# Editing a minibinder against a bacterial flavodoxin domain-containing protein

The target is a bacterial flavodoxin domain-containing protein.

Target sequence: MKTLIVCASRYGSTLTIGRWIADRLPWGTVDVYPVDRAPGPEGYELIFLGGGVYDEGVSKEIISYARKNVDSLKNKRIVLFAVCLDTKGVYVPEGKFYGGWHYLNSLLELMKGFPPVYAGLLSGEINPKKLTETDYRLLKVFYGKILKRNITEVPYKTMMSKPEVWEFVEKVLARLEGGF

Starting binder sequence: MSEEERAEKVQEFLREIRKTGKIPAPDEDDEPITLTPEEAKSFISLIIQFGDPEAYDELLENYGLN

This is the structural model for those sequences.
């Protein structure tokens, strides 16, 4: 099955996860691209759209890619994923669900007439070497002032897990079989 | 505390930062940190991306919200 994986990755973790998905898929025709260099979905049968979570949802860059290509995507098998450390969602008083699946809402709304085969959340990482100066400073405030941790530098932290990605891929494969 | 209750309290904390542009001080003797609108957006996004259950529990404990 000819497969395209498009990753909106500010810090590189989403692209790393995209490559792990590609390595686990049981066929050799899988192309992985960062969103800014991704081809259109024409000529592919299965499309993964993945992004890191920034602000209130999945990256605007992956949403823009999906909107730009919506006519081609209508007849494709689509898989969505978001990368974050908070893979659980929250319910807020306004009757809305935030976090978790909420991060994918803009993509899900765009695809309302052609829902994805599967959508999921995958755990990300903190890599201080890939942070902007502003983001690094703000994380120091978070760890030092809010969490009261005794740190001198933002630590490396990963919740990224190949077993988690493999389980995600197995769920996708099961849906592809059940969906045929 | 349930994961749902934890997440709700953390989101309420972040909503107040978004609304006020200020990180409240956990100790009454400390001053709040004022953020520009752009800094507040980035800060909230970083907590969402880089927070985890342990970090969220520490936040809630330090602010007496647990």
């Amino acid at each position: 099955m000819k497969t395209l994986i498009v990753c909106a990755s500010r810090y590189g973790s989403t692209l790393t996860i995209g490559r792990w998905i590609a390595d686990r898929l049981p066929w050799g025709t899988v192309d992985v691209y960062p969103v800014d260099r991704a081809p259109g979905p024409e000529g592919y049968e299965l499309i993964f759209l993945g992004g890191g979570v920034y602000d209130e949802g999945v990256s605007k860059e992956i949403i823009s890619y999906a909107r730009k290509n919506v006519d081609s995507l209508k007849n494709k098998r689509i898989v969505l994923f978001a990368v974050c450390l908070d893979t659980k969602g929250v319910y807020v008083p306004e009757g809305k669900f935030y976090g978790g699946w909420h991060y994918l809402n803009s993509l899900l709304e765009l695809m309302k007439g052609f829902p994805p085969v599967y959508a999921g959340l995958l755990s990300g990482e903190i890599n201080p070497k890939k942070l902007t100066e502003t983001d690094y400073r703000l994380l120091k405030v978070f760890y030092g002032k809010i969490l009261k941790r005794n740190i001198t530098e933002v630590p490396y932290k990963t919740m990224m897990s190949k077993p988690e990605v493999w389980e995600f891929v197995e769920k996708v494969l099961a849906r592809l079989e059940g969906g045929f | 505390m349930s994961e749902e209750e934890r997440a709700e309290k953390v989101q309420e904390f972040l909503r107040e930062i978004r609304k006020t542009g200020k990180i409240p001080a956990p100790d009454e003797d400390d001053e709040p940190i004022t953020l520009t609108p752009e800094e507040a957006k980035s800060f909230i996004s970083l907590i969402i991306q880089f927070g985890d259950p342990e970090a969220y529990d520490e936040l809630l404990e330090n602010y007496g919200l647990n």

All structures and binding outcomes here are computed estimates, and none has been measured.

Design 1. The first edit is Ile48→Leu, in the binder's second helix, where isoleucine rests against the target's Tyr103. This design is more likely to bind than the start, by the model, and becomes the template, the best design so far and the basis for further edits. Leu48 packs against the target's Leu85 and forms a backbone hydrogen bond with it, although the binder's Phe50 and Tyr56 lose some contacts. Moving the side chain's branch away from the backbone may let the helix settle closer to Leu85.

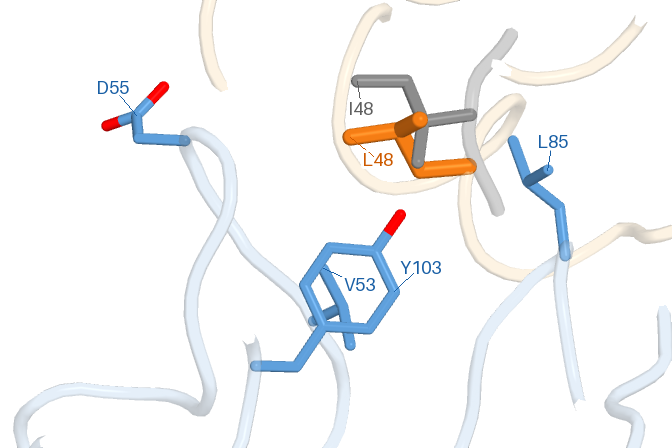
Ile48→Leu, with the old side chain in gray, the new one in orange and the target's Val53, Asp55, Leu85 and Tyr103 in blue. Only one of the repeated predictions is pictured each time, with dashes for its possible hydrogen bonds; the description keeps to bonds found in a majority of the models.

Design 2. Glu58→Ile edits a residue in the third helix that forms a salt bridge with the target's Arg149. The design is level with the template by the score and is set aside. Ile58 leans on the target's Leu147 instead. Either the nonpolar contact makes up for the lost charge pair, or that pair contributes little.

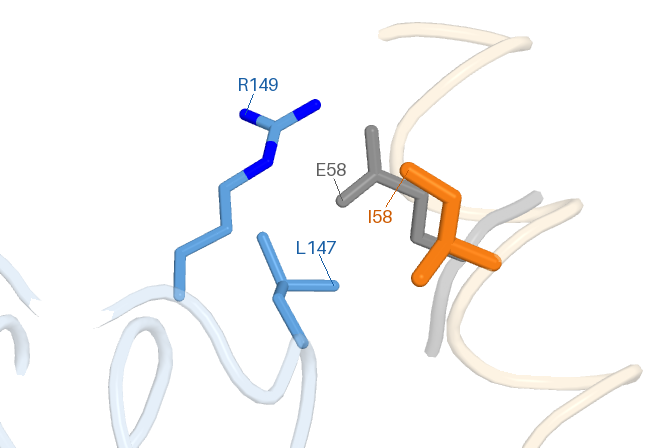
Glu58→Ile beside the target's Leu147 and Arg149.

Design 3. In the first helix, Ala7 touches the target's Leu85, and the edit is Ala7→Arg. By the model, binding is about as likely as before, so the template stands. Arginine forms a salt bridge with the target's Asp86 and lies against Gly100 and Trp101. The cost of restraining a long, flexible side chain may offset these added contacts.

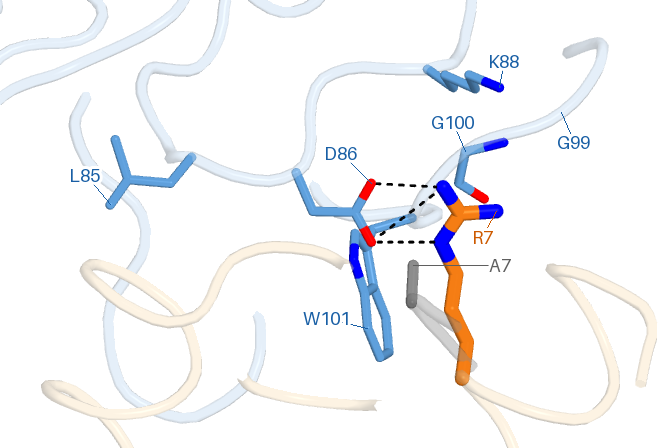
Ala7→Arg with the target's Leu85, Asp86, Gly100 and Trp101.

Design 4. Arg15→Pro replaces a first-helix residue that pairs with the target's Glu56. The result is inferior by the score and is dropped. Proline makes no lasting contact with the target, and the binder's Arg18 takes over the salt bridge. Since Glu56 still has a partner, the likelier problem is proline itself, which lacks the backbone NH needed for helical hydrogen bonding.

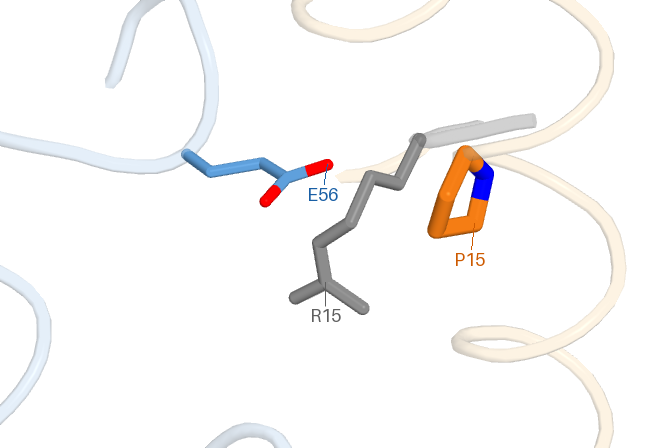
Arg15→Pro near the target's Glu56.

Design 5. Ala55, in the binder's third helix, sits against the target's Phe142 and Leu147. With Ala55→Leu, the design is no more or less likely to bind, by the model, and the template is unchanged. Leucine keeps the contact with Leu147 but not with Phe142. The larger side chain seems to be accommodated without filling this nonpolar patch any better.

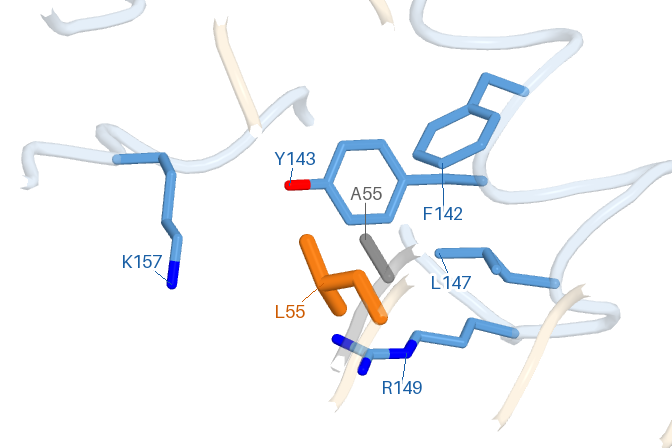
Ala55→Leu with the target's Phe142 and Leu147.

Design 6. Ala7→Leu returns to the alanine that touches the target's Leu85. By the score this design ties with the template, and alanine stays. Leu7 only grazes the target's Asp86 and Tyr103. With alanine, arginine and leucine faring alike, the position appears to place little demand on its side chain.

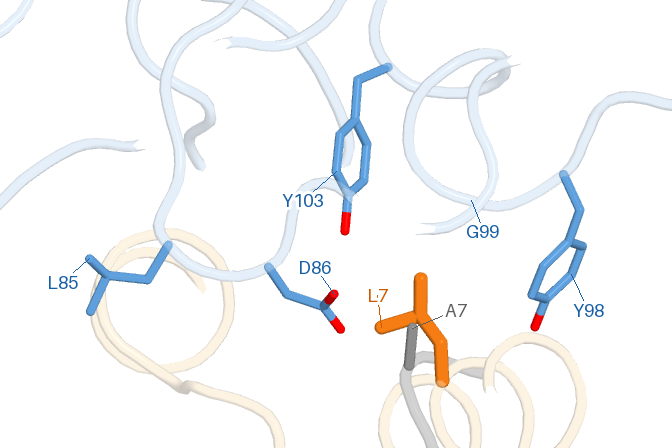
Ala7→Leu near the target's Leu85, Asp86 and Tyr103.

Design 7. Leu46→Glu puts a charge in the second helix, where leucine contacts the target's Tyr11 and Asp135. The model finds binding about equally likely, and the edit is not kept. Glu46 lies against the target's Leu139 and Asp135, close to the latter's own negative charge. The binder shifts, and its first helix picks up contacts with the target's Val90 and Pro93, which may compensate for the repulsion.

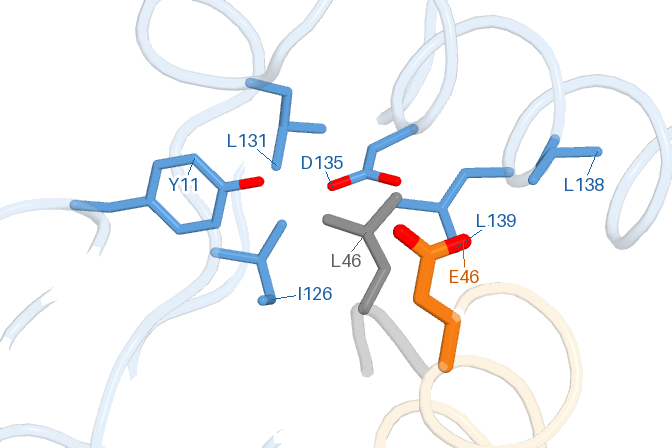
Leu46→Glu among the target's Tyr11, Asp135 and Leu139.

Design 8. Gly51, in the loop between the second and third helices, only brushes the target's Leu85 and Met159. The edit Gly51→Ile gives a design that is less likely to bind, by the model, so glycine remains. Ile51 does reach the target's Phe142 and makes a backbone hydrogen bond with Asp86. These gains do not explain the decline, but a bulky, branched residue may strain this short turn.

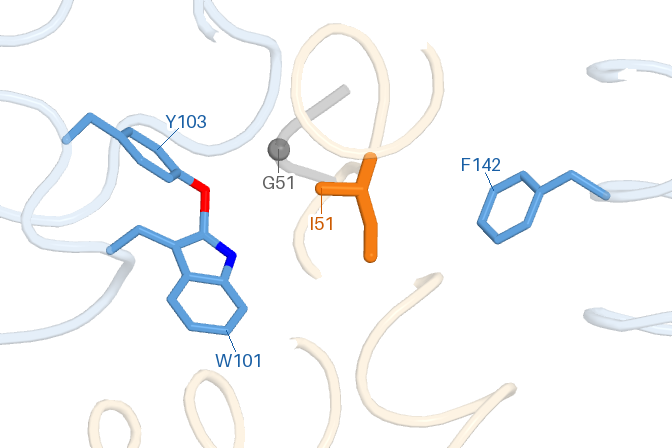
Gly51→Ile with the target's Trp101, Tyr103 and Phe142, the old binder overlaid on the new pose.

Design 9. Asp27→Ser changes a residue in the long loop after the first helix, where aspartate forms a salt bridge with the target's Lys148. The design is far inferior by the score and is discarded. The model cannot place this binder reliably, so no new contacts can be described. Serine is short and uncharged, and the result suggests that the charge pair helps anchor the loop, though aspartate could also support the loop's own shape.

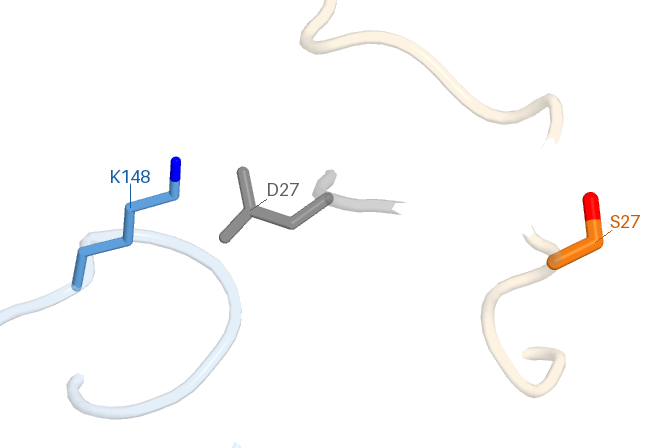
Asp27→Ser and the target's Lys148, with the variant overlaid on the template's pose.

Design 10. Near the end of the third helix, Asn62 hydrogen-bonds to the backbone of the target's Ile146 and Leu147 and rests against Lys148. Asn62→Gln leaves the modelled likelihood of binding much the same, and the template holds. Glutamine, one carbon longer, only skims those three residues. The binder's Asp30 gains a salt bridge with Lys148, which may make up for the lost hydrogen bonds.

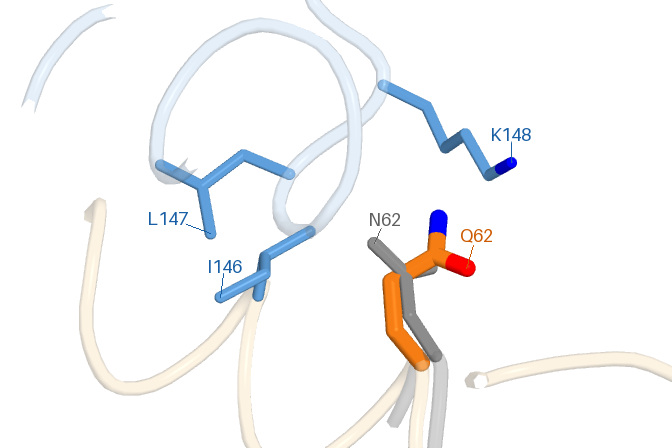
Asn62→Gln beside the target's Ile146, Leu147 and Lys148.

Design 11. Asn62→Tyr replaces the same hydrogen-bonding asparagine with an aromatic residue. By the score the design is inferior to the template, and it goes no further. Tyr62 packs against the target's Ile146 and Lys148 without the hydrogen bonds, while the binder's Pro26 and Asp27 both lose hold of Lys148. The ring probably crowds out the salt bridge examined in design 9, which survives with glutamine.

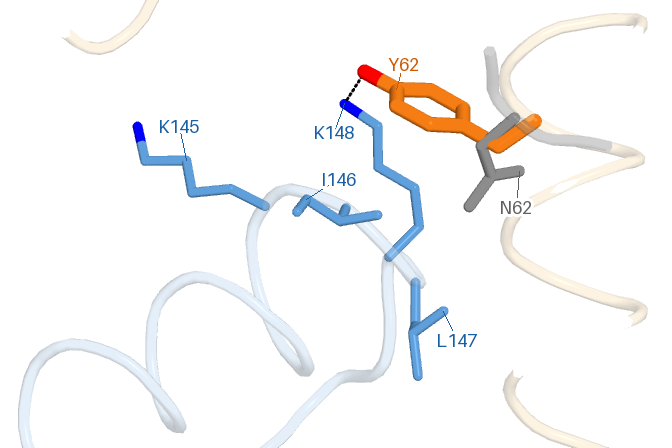
Asn62→Tyr with the target's Lys145, Ile146, Leu147 and Lys148.

Design 12. Glu58→Arg reverses the charge of the residue paired with the target's Arg149. This binder is about as likely to bind as the template, by the model, and is not carried forward. Arg58 sits against Leu147 and the like-charged Arg149, and hydrogen-bonds to the Leu147 backbone. As glutamate, isoleucine and arginine all serve here, the original salt bridge looks dispensable.

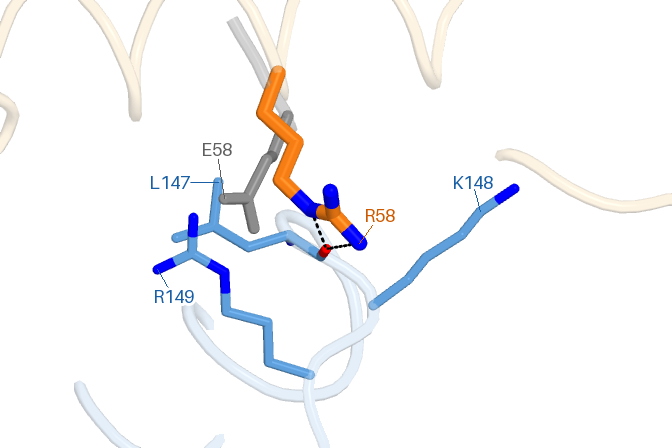
Glu58→Arg beside the target's Leu147, Lys148 and Arg149.

Design 13. The edit Leu46→Arg again replaces the leucine that touches the target's Tyr11 and Asp135. Binding becomes less likely, by the model, and leucine is retained. The binder shifts, and Arg46 lies against Asp135 and Leu139 without forming a salt bridge. Because glutamate is tolerated here, simple charge matching cannot explain the result; arginine may just be too long for this partly nonpolar site.

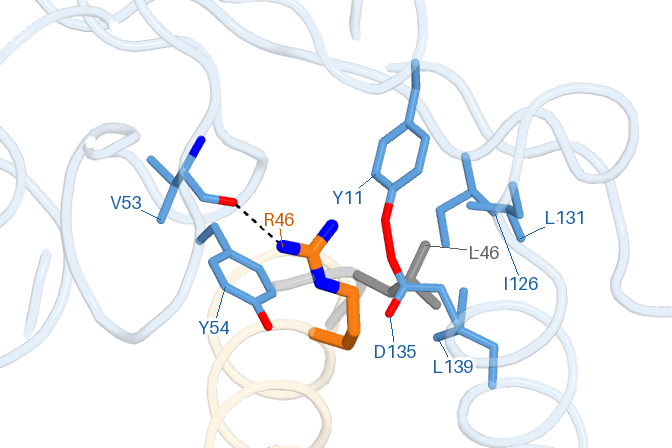
Leu46→Arg among the target's Tyr11, Leu131, Asp135 and Leu139.

Design 14. Gly51→Ser revisits the loop glycine that lightly touches the target's Leu85 and Met159. The design is on a par with the template by the score, so the template stays. Serine packs against Leu85. Together with design 8, this suggests that the turn has room for a small side chain but suffers with a bulky one.

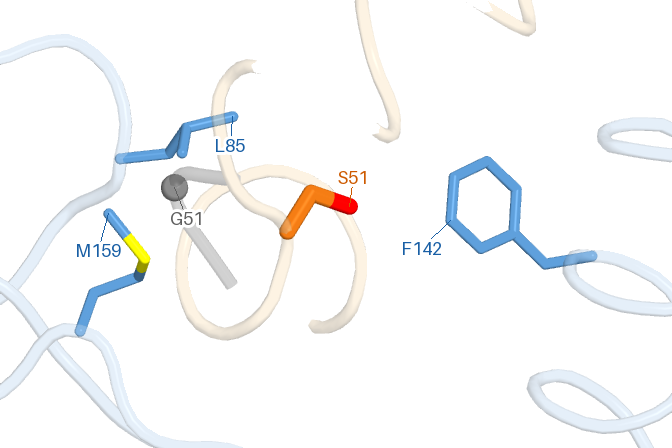
Gly51→Ser with the target's Leu85, Phe142 and Met159.

Design 15. Glu4, early in the first helix, has no persistent contact with the target, and the edit is Glu4→Ile. The model rates the two binders about equally likely to bind, and glutamate is kept. Ile4 makes only glancing contact with the target's Tyr91, probably burying too little surface to matter.

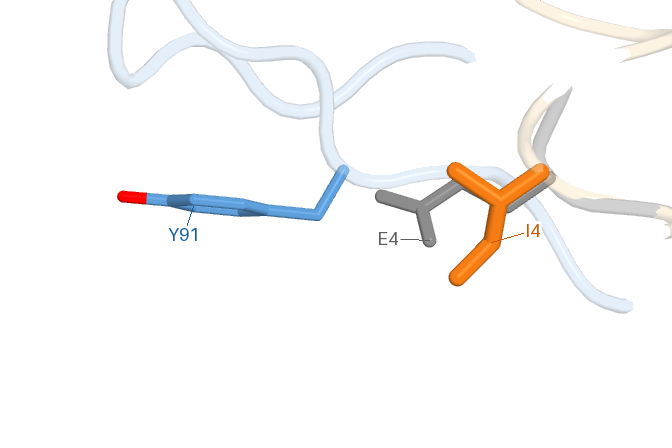
Glu4→Ile near the target's Tyr91, with the old binder overlaid on the new pose.

Design 16. Gln11→Arg replaces a first-helix residue that hydrogen-bonds to the target's Tyr103. Neither superior nor inferior by the score, the design leaves the template in place. Arg11 loses that bond and just reaches the target's Val90, while the binder's second helix gains contacts with the target's Tyr54 and Asp55. The original bond appears to be minor or easily replaced.

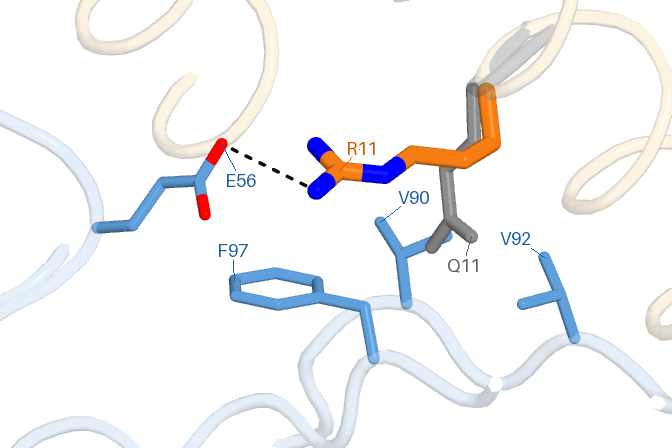
Gln11→Arg with the target's Glu56, Val90, Val92 and Phe97, the old binder overlaid on the new pose.

Design 17. Asp52, in the loop before the third helix, rests against the target's Met159. With Asp52→Thr, the design is far more likely to bind, by the model, and becomes the new template. Thr52 packs against the target's Leu85 and Asp86. Elsewhere, the binder's Glu4 and Ala7 meet the target's Tyr91, and Ser45 hydrogen-bonds to the backbone of the target's Asp55. Removing a negative charge plausibly lets the loop approach Asp86, while threonine's methyl group suits Leu85.

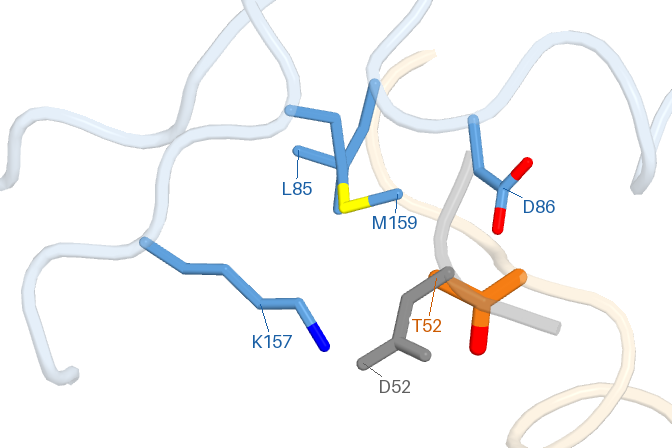
Asp52→Thr with the target's Leu85, Asp86, Lys157 and Met159.

Design 18. Ser42→Arg edits a second-helix residue that makes only light contact with the target's Asp135 and Leu138. The design is far inferior to the new template by the score and is dropped. Arg42 forms a salt bridge with Asp135 and a hydrogen bond with the target's Tyr11, but also approaches the positive charge of Arg10. The binder's Glu4, Ile44 and Thr52 lose their respective contacts with the target's Tyr91, Asp55 and Asp86. Repulsion and bulk probably disturb the fit by more than the new bonds repay.

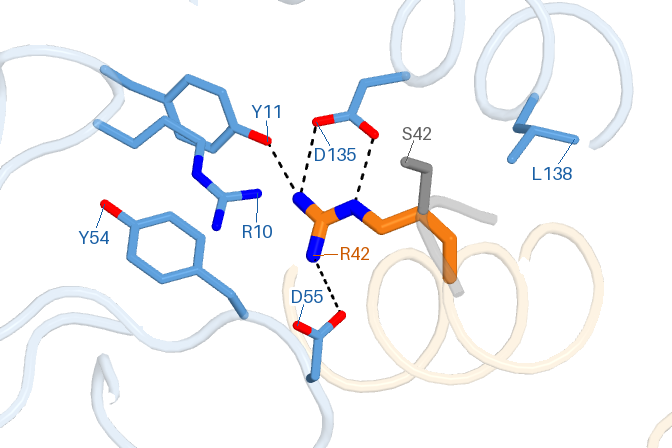
Ser42→Arg among the target's Arg10, Tyr11, Asp135 and Leu138.

The best design overall is design 17, which carries Ile48→Leu and Asp52→Thr. By the model it is far more likely to bind than the start, and its interface is predicted with confidence.

Final binder sequence: MSEEERAEKVQEFLREIRKTGKIPAPDEDDEPITLTPEEAKSFISLILQFGTPEAYDELLENYGLN

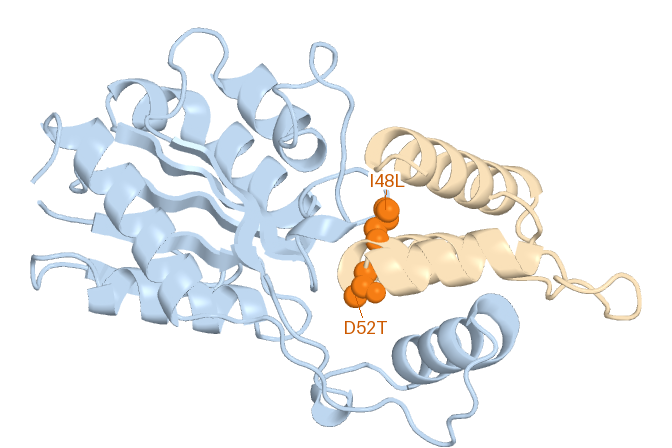
The final complex, with the target in pale blue, the binder in pale orange and the side chains that differ from the start as orange spheres.

The predictions favor a binder that covers the target's nonpolar helical face, from Leu138 to Leu147, with hydrophobic side chains. The binder's Phe43, Leu46 and Ile47 do this from the second helix, and Phe13, Ile23, Leu59 and Tyr63 gather around the target's Ile146. Nearby, the binder's Phe50 meets the target's Tyr11, Ile126, Leu131 and Leu139, while Ser45 and Gln49 hydrogen-bond to the target's backbone. Of these binder residues only Leu46 is edited, so the roles of the others are inferred from structure alone.

The edits point most strongly to a small, neutral threonine at binder position 52, against the target's Leu85 and Asp86, and to aspartate at 27, paired with the target's Lys148. Leucine is favored over isoleucine at 48, although it has no steady target contact in the final complex. Small residues suit 42 and 51, and a modest polar one suits 62, while 4, 7, 11, 55 and 58 accept the substitutions tried without gain. The predictions argue against proline at 15, arginine at 42 or 46, a bulky branched residue at 51, and a ring at 62 or any other change that leaves the target's Lys148 without its partner.